# Side-chain edits in a minibinder for isochorismatase hydrolase

The target is a bacterial isochorismatase hydrolase.

Target sequence: MQTEQKTALVIIDVQNDYFPGGRWALEGAEAAGERARQVLGRCREQGVPVFHVRHSAPQGSPLLEVGTWGADIHPCVTPDRGETVIVKTKPNSFLGTDLQIGLQEAGATHLFVVGMMTNNCVDSTVRGAVEMGYTCTVLHDACAAMAFEFQGESLTAAVVHSVFMAELAFAYGEVMSTQQWLNRMN

Starting binder sequence: GMSPAENRAEMEEMLRRFVQALRDAGDLSEEEIAEVERRLRAEMAKEPTAKDFQKVLVRAWFGYYSQPGN

Computed backbone of the complex, before any changes:
Amino acid sequence: MQTEQKTALVIIDVQNDYFPGGRWALEGAEAAGERARQVLGRCREQGVPVFHVRHSAPQGSPLLEVGTWGADIHPCVTPDRGETVIVKTKPNSFLGTDLQIGLQEAGATHLFVVGMMTNNCVDSTVRGAVEMGYTCTVLHDACAAMAFEFQGESLTAAVVHSVFMAELAFAYGEVMSTQQWLNRMN
Amino acid sequence: GMSPAENRAEMEEMLRRFVQALRDAGDLSEEEIAEVERRLRAEMAKEPTAKDFQKVLVRAWFGYYSQPGN
């Protein structure tokens, strides 16, 4: 019996507000964006279907506000004509969107995941995907997280990122670097 | 420089827009929205800069959009 794993790339919320000049610039966003660019390029070369997910918040929202530059997809992963763009309003990219329909039409069973934020939309989407029966590979250095403060303790973006990636690797899927992933995709 | 009065006026407008965005999102009741506004006004009373208040609003926005069932 021969089975072929069908893959798709899901690029989550790589939008200007998370980059320098945006309303919520993330530590390491530019490096993560460069990694996402490399992953997108390889997927295009190999004919891997690409799904861009863009978060749209209502007018007046403090972040990712509809119609603003901040809500636009960052140039590092500009969608090509014919690539799917999914617009979402919740952290989980499947909730209230056509993402699952699109992935099913592409025949995808395994997802490559990059984007923002590690601790929110990436986390929520990966967990949702796994519950729906997908398997996932998350490219940790193509994602970026925010910092937190909890009970008076400052948690750096690096710590937050590492903790969330460790949890995803423990219970939800593969987590690897972009370079490891590029080597596998030869 | 922004005067204290100008800073407060900017925060008031930011809050007004934020409350409307919550209402337009449709996930919260008017009672829940009023409670959010009350808590955010308590943060404004600490007299932050408008830039810092922007960050307060972003954290509040994530808190309401990340709730189970959203």

Every structure and every effect on binding described here comes from calculation rather than experiment.

## The third helix and the target's P62 loop

The first mutant, V58P, ranks far worse than the start. In the binder's third helix, V58 rests against target W24, P62 and L63. Proline probably distorts that helix, and no reliable complex is predicted. The starting sequence remains the working design.

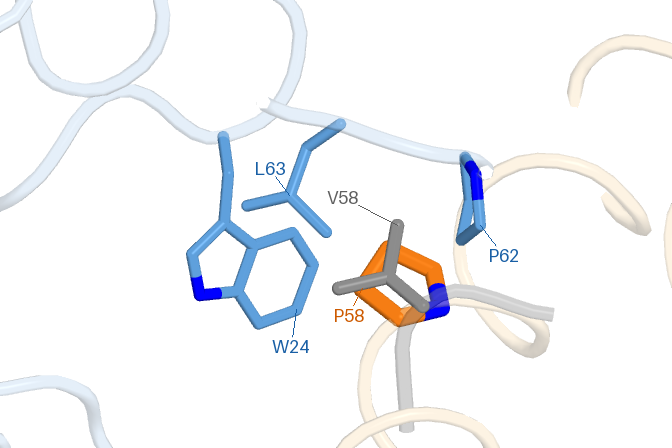
V58P beside target W24, P62 and L63, with the old side chain gray, the new one orange and target residues blue. The close-ups each come from a single predicted structure, whose polar contacts are dashed; the discussion ignores those that don't recur across predictions.

Q54Y leaves predicted affinity about unchanged. Tyrosine keeps the hydrogen bond to the target's P62 backbone and adds packing against R23, W24 and P62. Binder L57, V58 and R59 all lose contacts, however, which may cancel the gain. The edit is not kept.

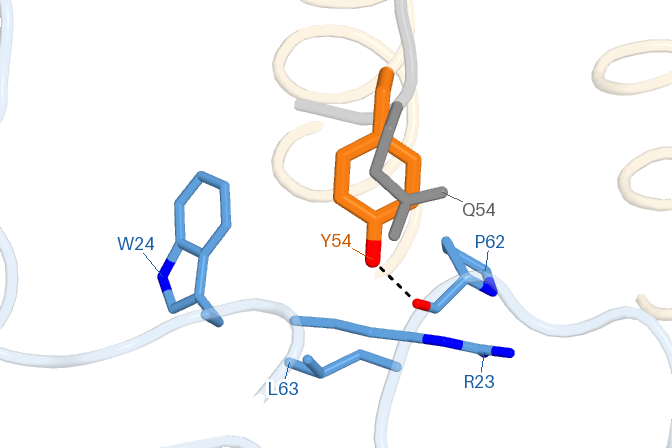
Q54Y with target R23, W24, P62 and L63.

R17H+A25R is predicted to be tolerated, without a gain, and is set aside. In the first helix, H17 gives up arginine's salt bridge to target E65, while R25 finds no lasting partner. The bridge from binder D27 to target K90 also disappears, suggesting that neither is essential.

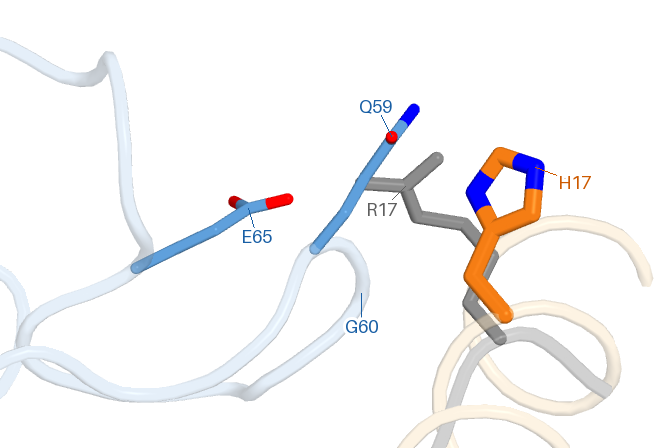
R17H near target Q59, G60 and E65.

The calculation strongly disfavors L57Y. Binder L57 lies against target P62, whereas the mutant cannot be placed with confidence. A rigid aromatic ring may be too bulky here.

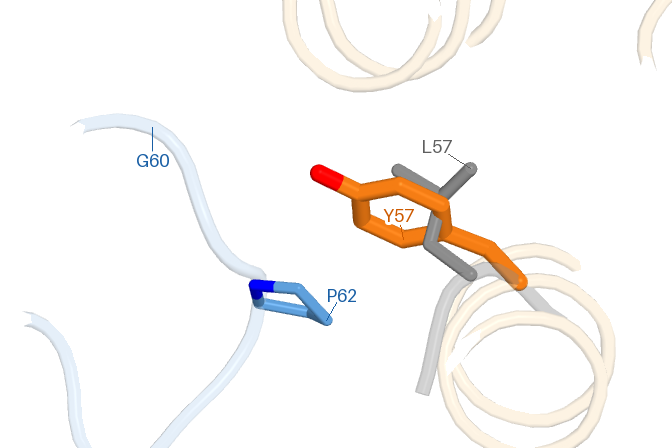
L57Y beside target G60 and P62.

V58K+Y65W ranks far below the working design. No dependable complex emerges. Binder Y65 only grazes target P58, T89 and P91, so a charge in valine's nonpolar site is a plausible cause, although the edits are not tested separately.

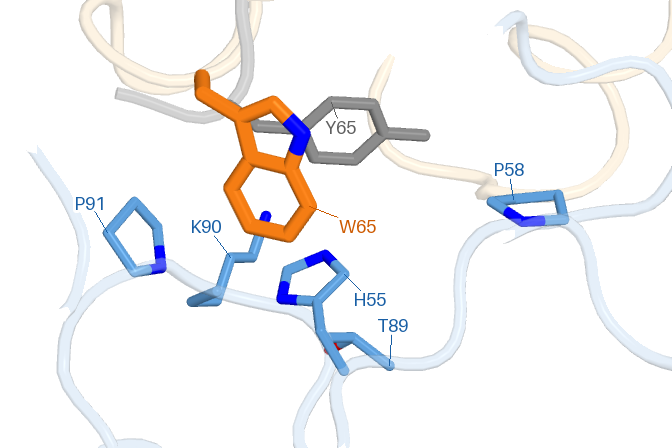
Y65W near target P58, T89 and P91.

## The hydrophobic patch around target L63 and its rim

With R17H+F62Y, predicted affinity is much lower. Binder F62 sits among target W24, L63, M117 and M146, and the mutant has no well-defined binding mode. Because R17H is tolerated alongside A25R, suspicion falls on placing tyrosine's hydroxyl in these nonpolar surroundings.

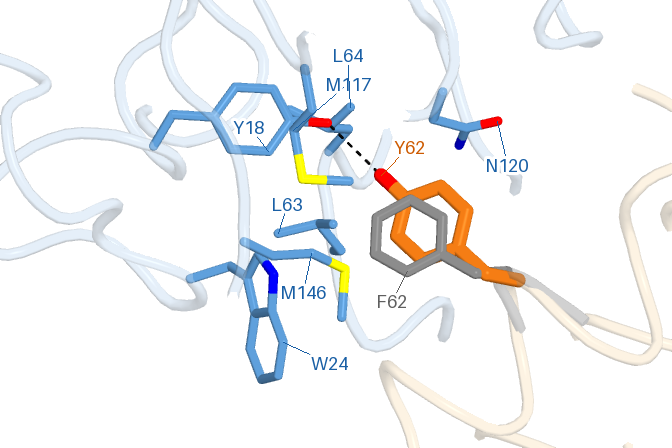
F62Y among target W24, L63, M117 and M146.

Q54H ranks better and becomes the working design. Histidine preserves the hydrogen bond to the target's P62 backbone and adds packing on R23 and P62, although binder V58 loses touch with target L63. The compact ring may fit this rim with less disturbance than tyrosine causes.

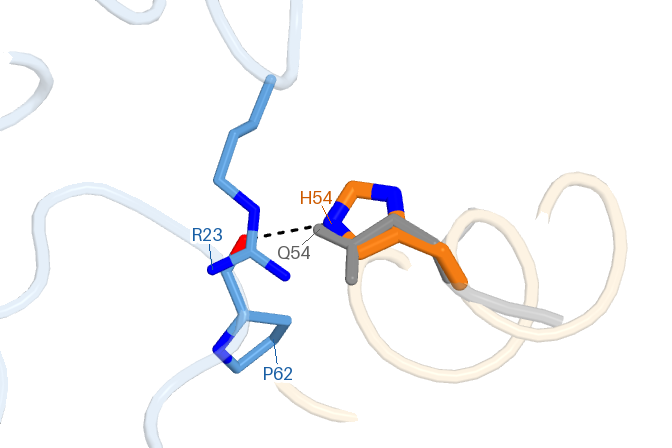
Q54H beside target R23 and P62.

V58I+W61F is predicted to be severely damaging. In the working design, V58 meets target W24 and P62, while W61 spans target H55, A57, P62 and L63. Enlarging one side chain and shrinking the other may spoil their joint fit, but the mutant's placement is too uncertain to tell.

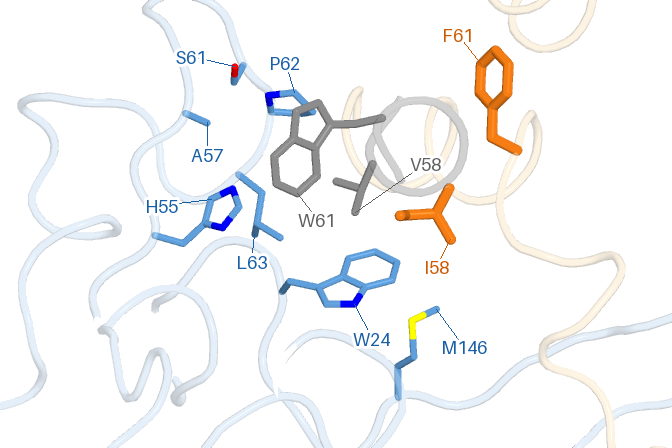
V58I+W61F laid onto the working design's pose, with target W24, H55, A57, P62 and L63.

R17K+F62W ranks about level with the working design and is not adopted. Tryptophan retains phenylalanine's contacts with target L63, M117 and N120 and also reaches H55, L64, P91 and C121. Lysine stays against target G60 but lacks the salt bridge to E65. The effects may offset each other, or both may be small.

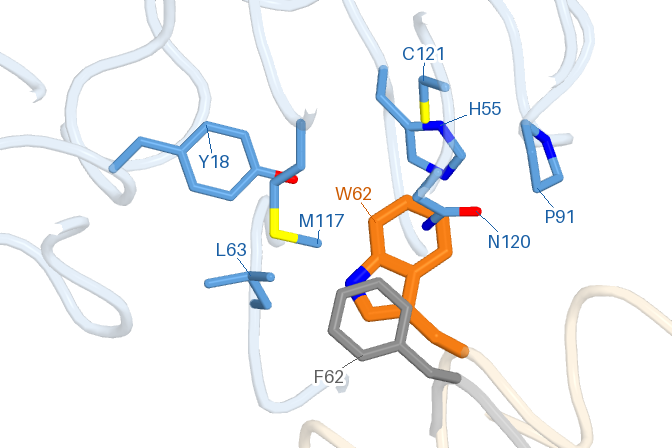
F62W among target H55, L63, P91, M117, N120 and C121.

For D27L+F62E, the modelled interaction gets far weaker. Leucine cannot form the salt bridge from the binder's loop to target K90, and glutamate puts a charge where F62 meets target L63 and M117. Either could explain why no convincing complex is found.

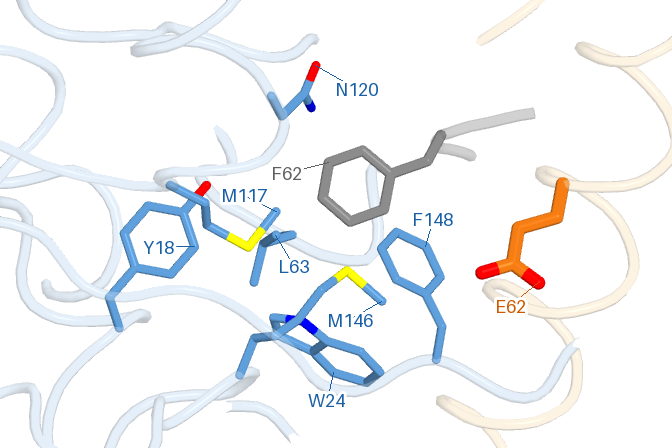
F62E laid onto the working design's pose, near target L63, M117 and N120.

H54S+S66W is heavily disfavored by the calculation. Serine loses histidine's packing on target R23 and P62, along with its hydrogen bond, while W66 touches target P91 just as S66 does. The loss at position 54 seems the likelier cause, though tryptophan's bulk may contribute.

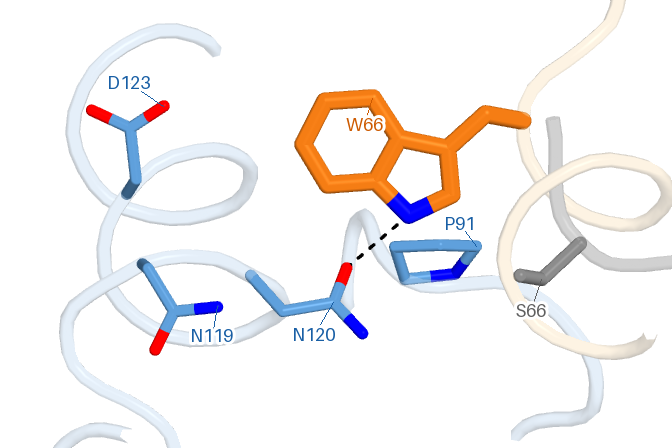
S66W near target P91, N119, N120 and D123.

W61F+F62M ranks far worse. Both edits trim aromatic surface from side chains that meet target L63, and the binder no longer adopts a trustworthy pose. Poorer filling of the patch is a reasonable inference, but neither edit is isolated.

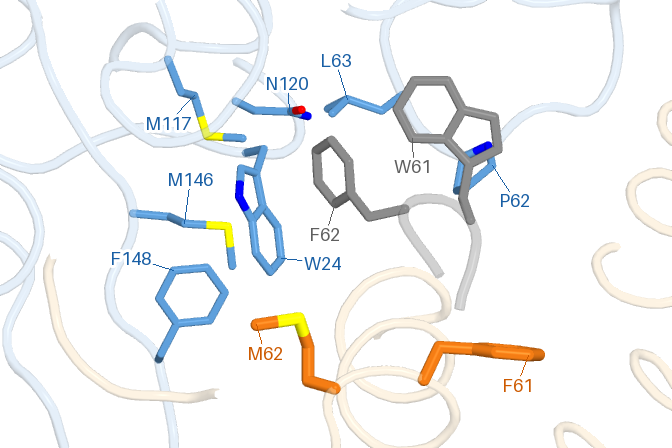
W61F+F62M laid onto the working design's pose, with target P62, L63, M117 and N120.

Predicted affinity is also far lower for L57F+F62A. Alanine removes the ring that meets target L63, M117 and N120, while phenylalanine may crowd target P62, as proposed for L57Y. With no reliable structure, either explanation remains open.

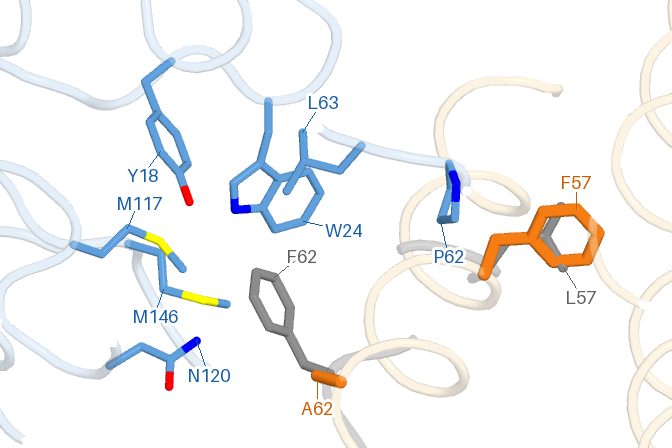
L57F+F62A with target P62, L63, M117 and N120.

## The target's H55 to L63 segment and the W24 loop

D24G+L57M makes little difference to the ranking. Methionine keeps leucine's contact with target P62, suggesting that a flexible, nonaromatic chain fits, and glycine loses only a glancing contact with target P58. The working design still carries Q54H alone.

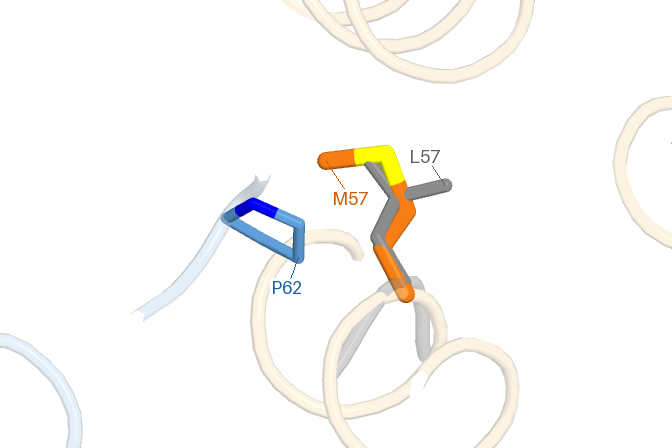
L57M beside target P62.

W61Y+Y65I is favored by the calculation, and both edits enter the working design. Y61 still packs against target A57, P62 and L63 and now hydrogen-bonds to target H55, which phenylalanine could not do. Position 65 shifts from target P58 to P91, and binder V58 regains target L63. Together these changes appear to outweigh any repulsion as binder R17 approaches target R23.

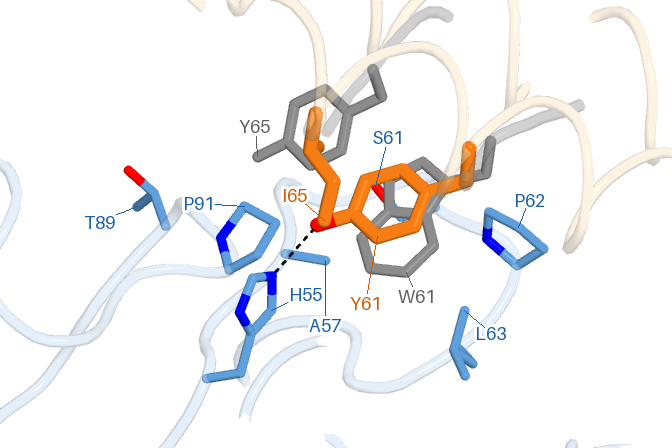
W61Y+Y65I with target H55, A57, P62, L63 and P91.

With D24A+P48K, the modelled interaction gets stronger, and both edits are carried forward. A24 merely brushes target P58, and loop position 48 has no persistent contact before or after. Binder A21 gains target S61 and binder R59 gains target M146, while H54 loses its hydrogen bond to the target's P62 backbone. These contacts do not clearly explain the gain.

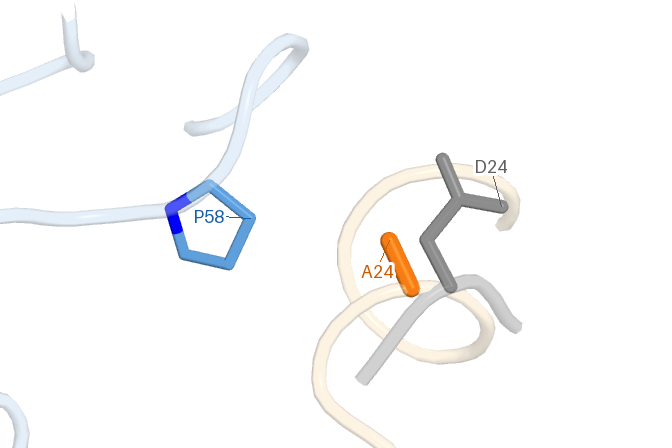
D24A near target P58.

R17Y+V58L is predicted to be very damaging. Tyrosine forfeits the salt bridge to target E65, and leucine keeps target W24 but trades P62 and L63 for M146. Binder D27 parts from target K90, and binder R59 from target M146 and A147. Since other mutants tolerate losing the E65 bridge, leucine may be displacing the helix, though tyrosine could share the blame.

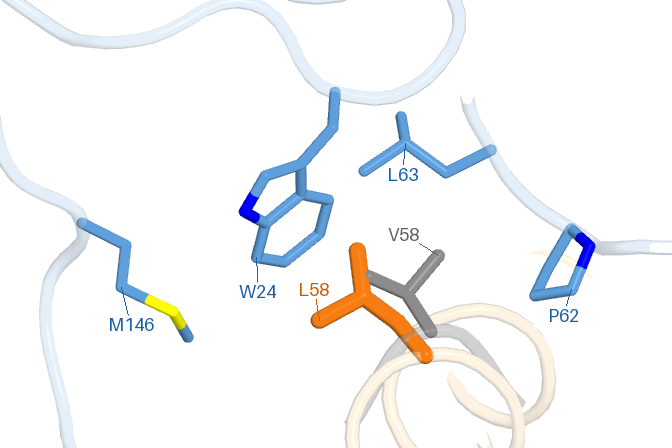
V58L among target W24, P62, L63 and M146.

H54Q+V58I ranks worse and is not kept. Glutamine still touches target R23, but loses histidine's hydrogen bond to that residue's backbone and its packing on target P62. Isoleucine keeps valine's partners, yet binder Y61 loses target L63. The decline fits the earlier preference for histidine, and the larger I58 may add to it.

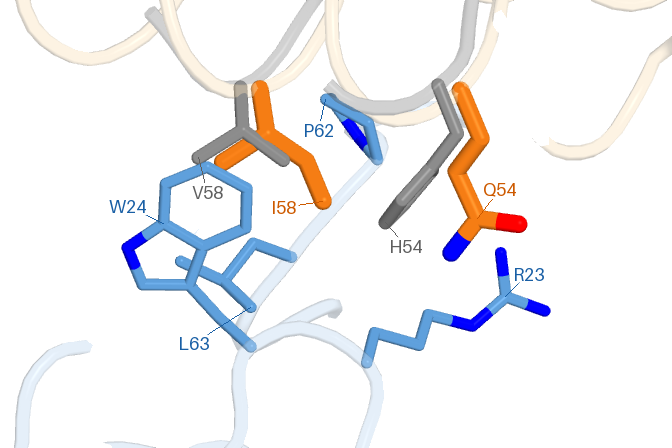
H54Q+V58I with target R23, W24, P62 and L63.

## The interface as a whole

The best design carries D24A+P48K+Q54H+W61Y+Y65I. It ranks far better than the start, and its interface is predicted with confidence.

Final binder sequence: GMSPAENRAEMEEMLRRFVQALRAAGDLSEEEIAEVERRLRAEMAKEKTAKDFHKVLVRAYFGYISQPGN

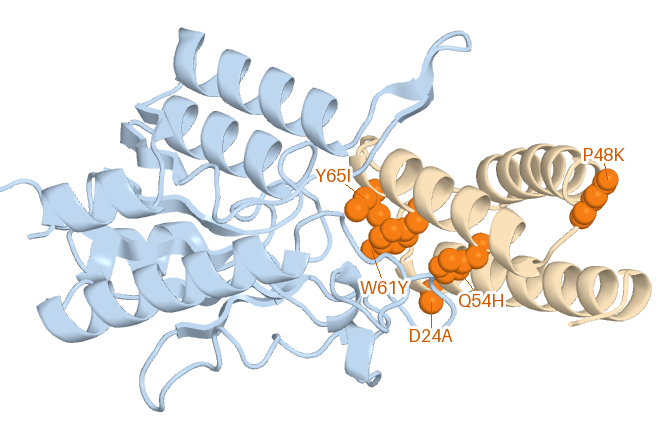
The final complex, with the target pale blue, the binder pale orange and side chains that differ from the start as orange spheres.

The predictions favor a third helix fitted closely to target W24, P62 and L63. On the binder, that means histidine at 54 against target R23 and P62, leucine or methionine at 57, and a compact valine at 58. Position 61 does best with tyrosine, which packs while hydrogen-bonding to target H55, paired with isoleucine at 65 against target P91. Position 62 calls for phenylalanine or tryptophan against target L63 and M117.

Around this core, binder F18 and A21 rest on the target's P62 loop, K55 on target W24, and R59 on target M146 and A147. The salt bridges from binder R17 and D27 appear less important.

The clearest things to avoid are proline at 58 and tyrosine at 57. On the evidence of paired edits, the predictions also disfavor larger or charged residues at 58, serine at 54, phenylalanine at 57 or 61, and tyrosine or a nonaromatic side chain at 62.